The target was the UPF0215 protein Ferp_1616 from Archaeoglobi.

Target sequence: MKKRVRVVGFDDSFKGDDCYLVGCVTESRYVEGFMVERILVDGFDATEKIVKMILKSKFREQLKCIFLSGITFGGFNVVDIEEIFEKTGVPVVVIMRKKPNMEKIREAIKNVPMPEMRLKLFEKAGEIYELDNLFVQIKGCNLDFAKEVIKETTAKGNVPEALRIAHLVASAIIHGESRGKV

Starting minibinder sequence: DDEDDDDDDEDDIEFMLGLVEVLEGIIESESPENRQIAIIIIRVLIDRLSDTDPDLKEKIERYLKKLEEQ

Predicted complex (target, then binder):
């Protein structure tokens, strides 16, 4: 029998100044629940919102891992993955399909307020590990744990189902807002 | 002058198929707390289908009404 593991995956979608951060809770690859908050494009509130959503969740005591779709949400609303681990007690695994290009990031971030603070958050996220077709950053766990939990929670492709679902739902929310649905 | 339709159709179809899969997972969860997300997904699907398939849109609208009555 496969091990049952409960995780949450966070992704965002934004258009203009509207940005929605979605958490999807799965047991292995099966949907159990959602968390939704607004965050500021190019703000600093994504870390706080993730922590609060997890601490308020009925799943809080059962989560084995927090997956993040990169550390940049809503443009350069950069997440502090160490703070998320410290405040929730739940291991954090950042999933990226491409290694971030820090030269391009340094250039783009010049046009956003407080670029030095944002760059420190990139440094704080720590070492990037290559894992099959993915690049990962981790806090509160080792690479063997990250590999195992990714494998247990991925249905198709190489991205945990919680992240795939979170992305689709965030995009659906933005699509409804951008169409002027009333 | 309908070049936008080709690009939109490919990305739109993949997006809608993904949303259908999510909707199926929400239904299987049998959690009433997920109903609001299901409603959002269904409304996006209905909006996209009104541009392509009115008959399928009507069937989905009937399902949405059922879901909202739960």
């Amino acid at each position: 029998m496969k091990k049952r593991v409960r995780v949450v995956g966070f992704d965002d979608s934004f258009k203009g100044d509207d940005c929605y951060l979605v958490g999807c809770v799965t047991e292995s690859r099966y949907v159990e629940g959602f968390m939704v908050e607004r965050i500021l494009v190019d703000g600093f509130d994504a870390t706080e919102k993730i922590v609060k959503m997890i601490l308020k969740s009925k799943f809080r005591e059962q989560l084995k891992c927090i997956f993040l779709s990169g550390i940049t949400f809503g443009g350069f609303n950069v997440v502090d993955i160490e703070e998320i681990f410290e405040k929730t007690g739940v291991p954090v695994v950042v999933i990226m399909r491409k290694k971030p290009n820090m030269e391009k990031i340094r250039e783009a971030i010049k046009n956003v307020p407080m670029p030095e603070m944002r760059l420190k958050l990139f440094e704080k996220a720590g070492e990037i590990y290559e894992l099959d077709n993915l690049f990962v950053q981790i806090k509160g766990c080792n690479l063997d744990f990250a590999k195992e939990v990714i494998k247990e929670t991925t249905a198709k492709g190489n991205v945990p189902e919680a992240l795939r679902i979170a992305h689709l739902v965030a995009s659906a929310i933005i699509h409804g807002e951008s169409r002027g649905k009333v | 002058d309908d070049e936008d339709d080709d690009d939109d159709d490919e990305d739109d179809i993949e997006f809608m198929l993904g949303l259908v899969e999510v909707l199926e997972g929400i239904i299987e969860s049998e959690s009433p707390e997920n109903r609001q997300i299901a409603i959002i997904i269904i409304r996006v699907l209905i909006d996209r289908l009104s541009d392509t398939d009115p008959d399928l849109k009507e069937k989905i609208e009937r399902y949405l009404k059922k879901l909202e009555e739960q």

All structures and binding effects described here were computed rather than measured, so however plausible, they remain predictions.

The first variant carried Asp4Val and Val22Thr, both in the binder's first helix. Asp4 had no steady contact with the target, while Val22 packed against the target's Ile165 and Leu168. With these substitutions, the binder was predicted to grip the target far worse, and the starting design remained the running best. Thr22 reached only Ile165 and the pose shifted, costing the binder's Asn34 its hydrogen bond, Asp47 its salt bridge and Arg48 its packing. Threonine trades a methyl group for a hydroxyl, which probably suited this nonpolar patch poorly.

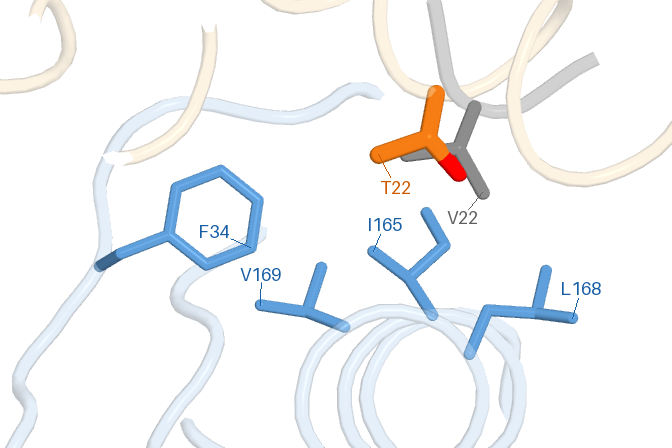
Val22Thr beside the target's Phe34, Ile165, Leu168 and Val169, with the old side chain gray, the new one orange and target residues blue. Each close-up shows one of several predicted models, with close polar atoms joined by dashes; a bond that most other predictions lack is treated as absent in the text.

Next came Phe15Glu, Leu19Met and Asp51Ser. In the first helix, Phe15 lay against the target's Leu168, Ser171 and Ala172, and Leu19 against Leu168 and Ala172; the loop residue Asp51 made no lasting contact. This variant was computed to be a much weaker binder than the running best. The pose moved, and Glu15 and Met19 touched only Leu168. Replacing an aromatic ring with a carboxylate on a largely hydrophobic surface was a likely cause, although methionine may also have contributed.

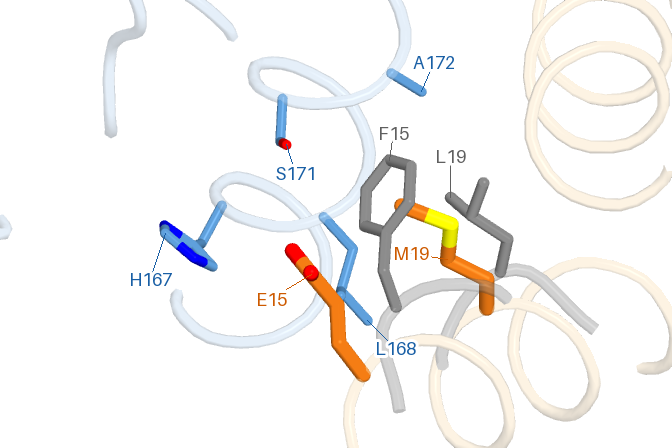
Phe15Glu and Leu19Met with the target's Leu168, Ser171 and Ala172.

Gly25Gln, Ser31Asn and Leu49Ala were tried together. Gly25 in the first helix grazed the target's Val31, Ser31 in the following loop brushed the target's Glu32, and Leu49 had no steady partner. This form of the binder was predicted to grip more tightly, and it became the running best. Gln25 packed against the target's Val31 and hydrogen-bonded to its backbone and to Glu161, while Asn31 hydrogen-bonded to the backbone of Glu32. The binder's Arg48 lost its packing against the target's His175. The amide side chains probably helped by reaching polar groups along the target's strand, though no substitution could be credited alone.

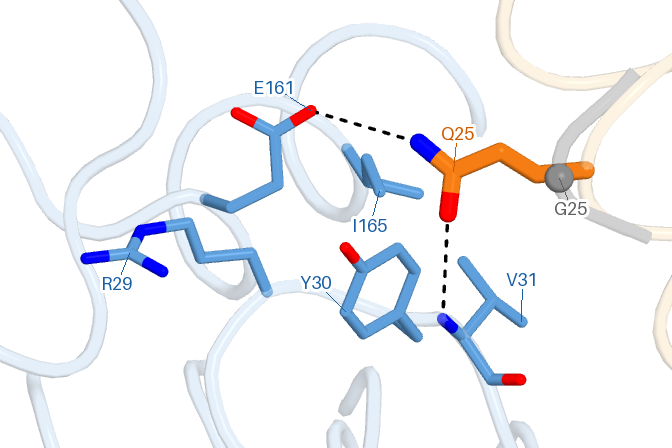
Gly25Gln with the target's Arg29, Tyr30, Val31, Glu161 and Ile165.

The next variant made Leu19Asn, Gln25Phe and Ser29Asp in the first helix. Leu19 rested on the target's Leu168 and Ala172, Gln25 bonded to its Val31 and Glu161, and Ser29 only skimmed Val31. Under these substitutions, the modelled interface became far weaker, and they were dropped. The binder adopted a different pose, with Phe25 against the target's Phe34 and neither Asn19 nor Asp29 in steady contact. The new aromatic packing apparently could not make up for losing a hydrophobic anchor and glutamine's hydrogen bonds.

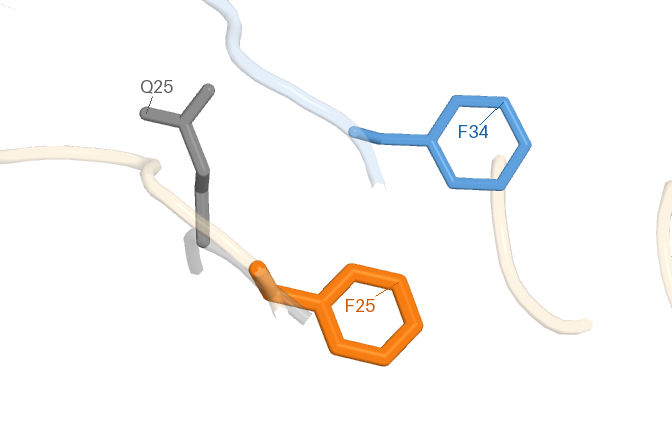
Gln25Phe near the target's Phe34, with the old binder overlaid on the new pose.

Ile37Tyr and Ile41Trp placed aromatic rings in the second helix. Ile37 sat against the target's Phe34 and Val169, and Ile41 just reached Val169. With this pair, the binder was expected to grip far worse than the running best. No reliable pose emerged, so new contacts could not be assigned. One or both rings may have been too bulky for the space between helix and target.

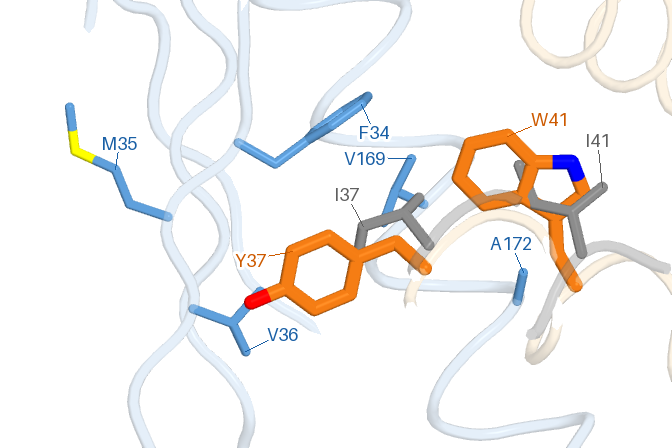
Ile37Tyr and Ile41Trp with the target's Phe34, Met35, Val36, Val169 and Ala172.

Phe15Tyr, Gln25Val and Ile37Ser followed. In the running best, Phe15 touched the target's Leu168 and Ser171, Gln25 engaged its Val31 and Glu161, and Ile37 met its Phe34 and Val169. The variant was predicted to be a far weaker binder and was set aside. It could not be placed on the target with confidence. Valine lacks glutamine's hydrogen-bonding amide, serine offers little of isoleucine's nonpolar surface, and tyrosine adds a hydroxyl that needs a partner, so any of them could have been responsible.

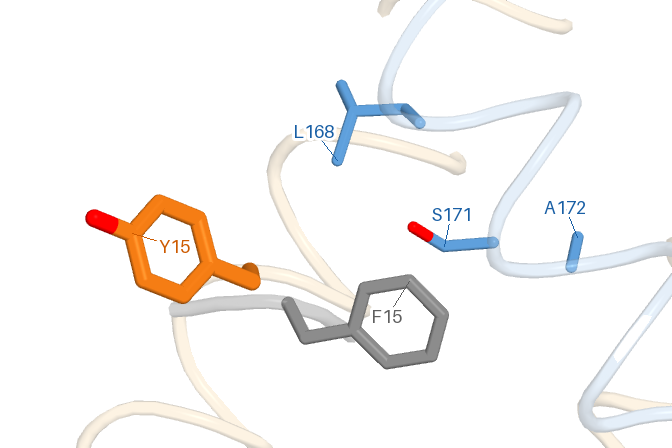
Phe15Tyr with the target's Leu168, Ser171 and Ala172, the variant overlaid on the earlier design's pose.

Another variant combined Asn31Ile, Glu33Asp and Asp47Leu. Asn31 hydrogen-bonded to the backbone of the target's Glu32. In the second helix, Glu33 formed a salt bridge with the target's Lys58, and Asp47 packed and paired with its Arg179. This form was computed to grip much less tightly than the running best, and its placement was uncertain. Aspartate retained the charge at position 33, so the likelier causes were isoleucine and leucine, whose side chains can supply neither hydrogen bond nor salt bridge.

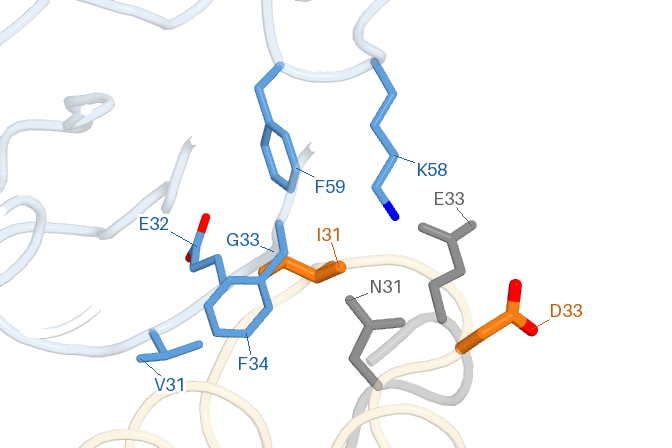
Asn31Ile and Glu33Asp with the target's Glu32, Phe34 and Lys58, the variant superimposed on the earlier design's pose.

Glu28Ala in the first helix and Pro54Thr in the third replaced residues with no steady target contact. Under these substitutions, the predicted interface became stronger, and the variant took over as the running best. Neither new residue engaged the target, so the contacts did not explain the gain. An indirect effect on the binder's helices or charge was possible.

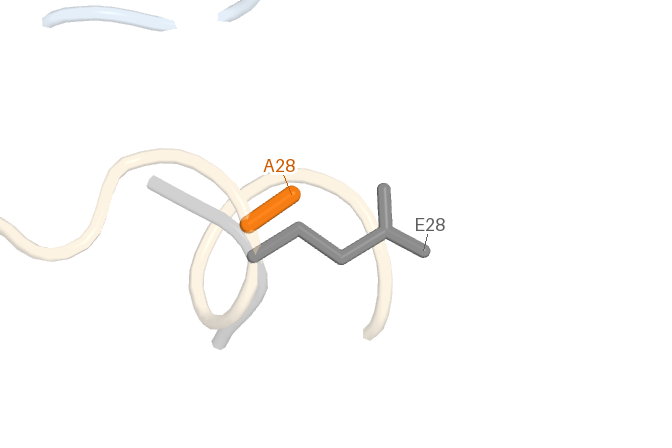
Glu28Ala, with no target residue near enough to be drawn.

Glu3Asp and Glu14Asp in the first helix were then paired with Ser50Asp in a loop. None of the old residues had a lasting partner on the target. With these substitutions, the binder was predicted to grip about the same, and the running best stood. The aspartates also made no steady contact, which probably explained why they were tolerated.

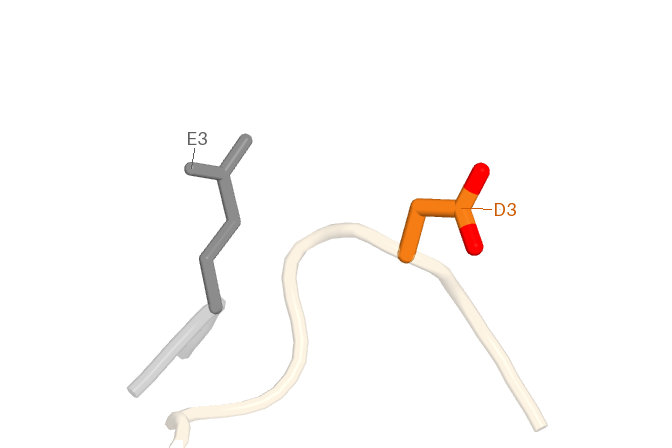
Glu3Asp, with the old binder overlaid on the new pose and no target residue within drawing range.

Glu33Tyr and Arg43Trp altered the second helix, where Glu33 paired with the target's Lys58 and Arg43 lightly touched its Lys181. This variant was modelled as a weaker binder than the running best. Tyr33 only grazed Lys58, while Trp43 lay against the target's His175 and Arg179. The lost salt bridge plausibly outweighed the added packing, although tryptophan could have carried a cost of its own.

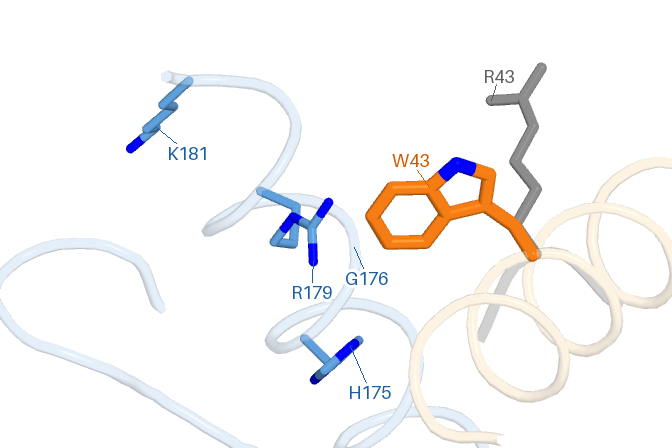
Arg43Trp with the target's His175, Gly176, Arg179 and Lys181.

The following variant carried Asn31Arg and Asn34His. These binder asparagines, in the loop and the second helix, hydrogen-bonded to the backbone of the target's Glu32, and Asn34 also rested on the target's Phe34. This form was predicted to grip less tightly and was not kept. Arg31 sat near the target's Lys58, a like charge, and His34 lay against the target's Gly33 and Phe34, with neither retaining the backbone bond. The binder's Leu19, Val22 and Gln25 also lost contact with the target's Ala172, Leu168 and Glu161, respectively. Repulsion and missing hydrogen bonds probably loosened the fit beyond the substituted sites.

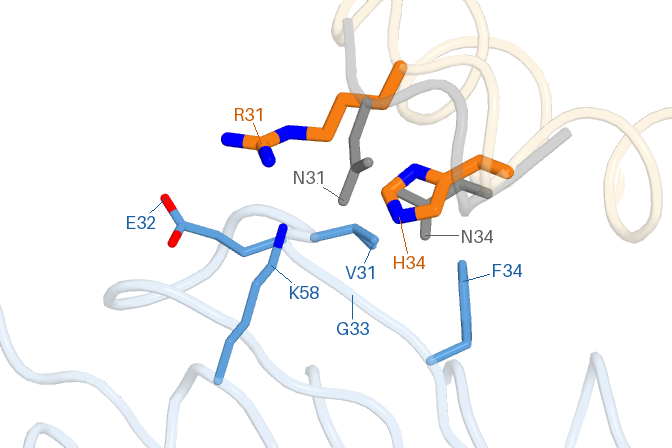
Asn34His and Asn31Arg with the target's Glu32, Gly33, Phe34 and Lys58.

Asp1Ser and Glu3Asp at the N-terminus came with Asp55Ala in the third helix. None of the original residues held on to the target. Under these substitutions, the computed interface became neither stronger nor weaker, leaving the running best unchanged. The replacements also stayed out of the interface, suggesting that these acidic side chains contributed little.

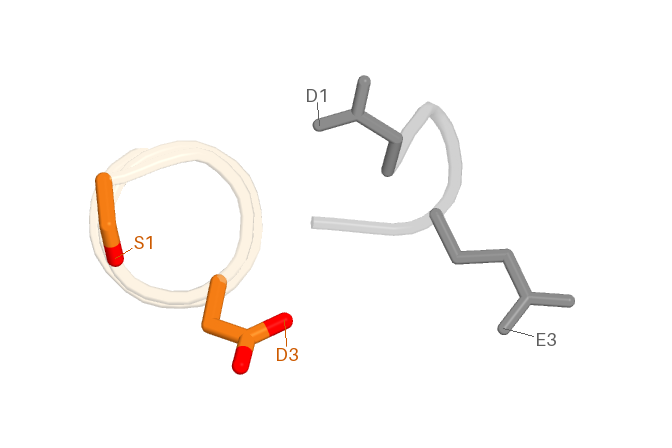
Asp1Ser and Glu3Asp, with the old binder superimposed on the new pose and no target residue close enough to show.

Glu33Asp was next combined with Ala38Gly in the second helix and Asp51Pro in the loop after it. Only Glu33 had a steady partner, the target's Lys58. With these substitutions, the binder was expected to grip about as well as the running best, which was retained. Asp33 preserved the salt bridge, and the binder's Gln25 exchanged its hydrogen bond to the target's Glu161 for one to the backbone of the target's Arg29. Lysine's flexible side chain probably accommodated the shorter acid.

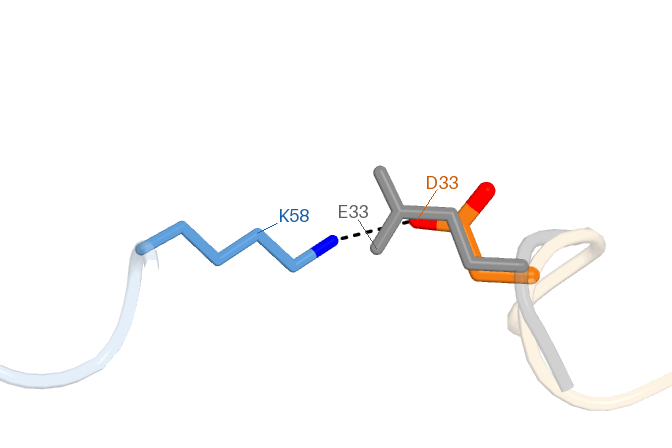
Glu33Asp with the target's Lys58.

Val22Pro, Glu33Asp and Arg43Val were then tested. Val22 nestled against the target's Ile165 and Leu168, Glu33 paired with its Lys58, and Arg43 brushed its Lys181. This variant was predicted to be a far weaker binder than the running best, and no dependable pose was found. Since Asp33 had been tolerated and Arg43 made little contact, proline was the main suspect. It lacks the backbone NH that a helix needs and may have distorted the first helix where it met the target.

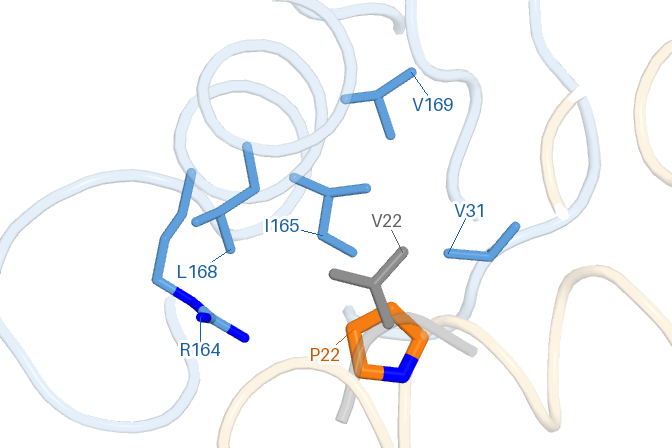
Val22Pro with the target's Arg164, Ile165, Leu168 and Val169, the variant overlaid on the earlier design's pose.

Asp1Ser and Asp4Val changed N-terminal residues that had no steady hold on the target. This form was computed to grip about as tightly, and the running best stayed. Neither replacement gained a contact. The tolerance of Val4 here suggested that Val22Thr had caused the large predicted loss in the first variant.

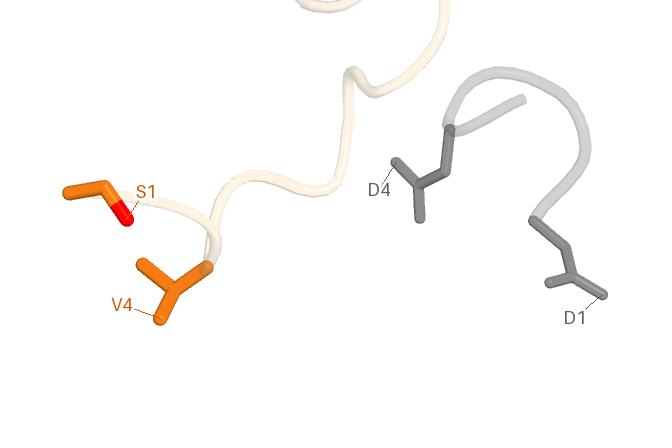
Asp1Ser and Asp4Val, with the old binder overlaid on the new pose and no target residue near enough to appear.

Glu3Asp was paired with Glu33Asp. Glu3 had no lasting target contact, whereas Glu33 formed the salt bridge with the target's Lys58. Under these substitutions, the predicted interface became neither stronger nor weaker, and they were not adopted. Asp33 again paired with Lys58, suggesting that charge mattered more than length there.

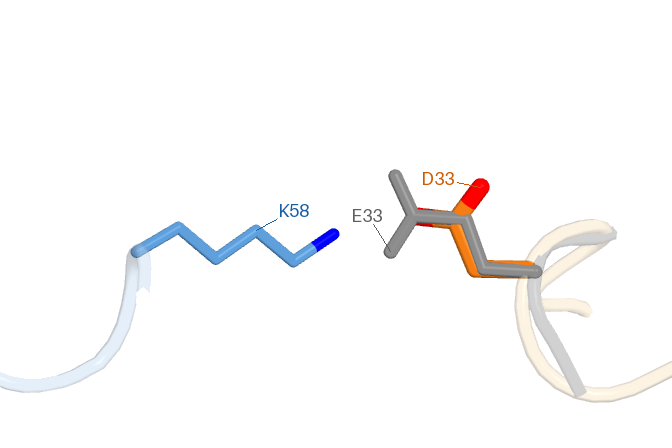
Glu33Asp beside the target's Lys58.

The best design overall carried Gly25Gln, Glu28Ala, Ser31Asn, Leu49Ala and Pro54Thr. It was predicted to bind better than the starting design, with a confidently modelled interface.

Final sequence: DDEDDDDDDEDDIEFMLGLVEVLEQIIASENPENRQIAIIIIRVLIDRASDTDTDLKEKIERYLKKLEEQ

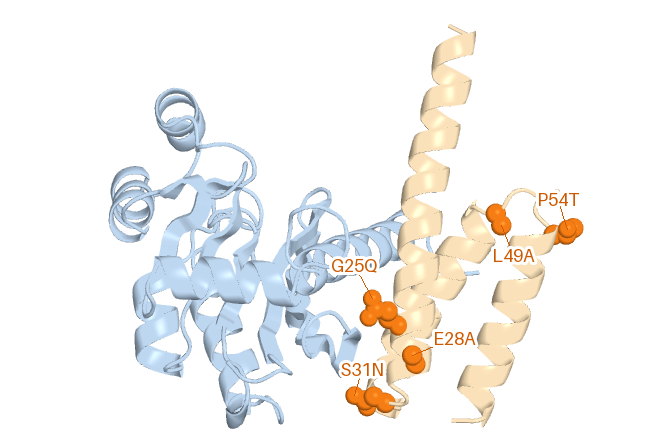
The final complex, with the target pale blue, the binder pale orange and side chains that differ from the start as orange spheres.

Against this target, the predictions favored a hydrophobic center bordered by polar contacts. The binder's Phe15, Leu19, Val22, Ile26 and Ile37 covered the target's Phe34, Ile165, Leu168, Val169, Ser171 and Ala172. The binder's Ile40 and Val44, never varied, extended that surface to the target's Ile173 and His175. Around this center, the favored design had amides at binder positions 25, 31 and 34, hydrogen-bonding to the backbone of the target's Val31 and Glu32. It also had acids facing the target's basic residues: glutamate or aspartate at 33 for Lys58, Asp47 for Arg179, and the unvaried Glu21 for Arg164. The binder's Arg48, also unvaried, hydrogen-bonded to the target's His175.

The predictions disfavored variants with polar or charged replacements in the hydrophobic center, proline at binder position 22, large rings at 37 and 41 together, a positive charge near the target's Lys58, or the loss of the bordering amides and acids. Most of these lessons rested on combined substitutions. Changes at the binder's N-terminus appeared to matter little, and the packing gained by new aromatic rings never came with better predicted binding when polar contacts were given up alongside it.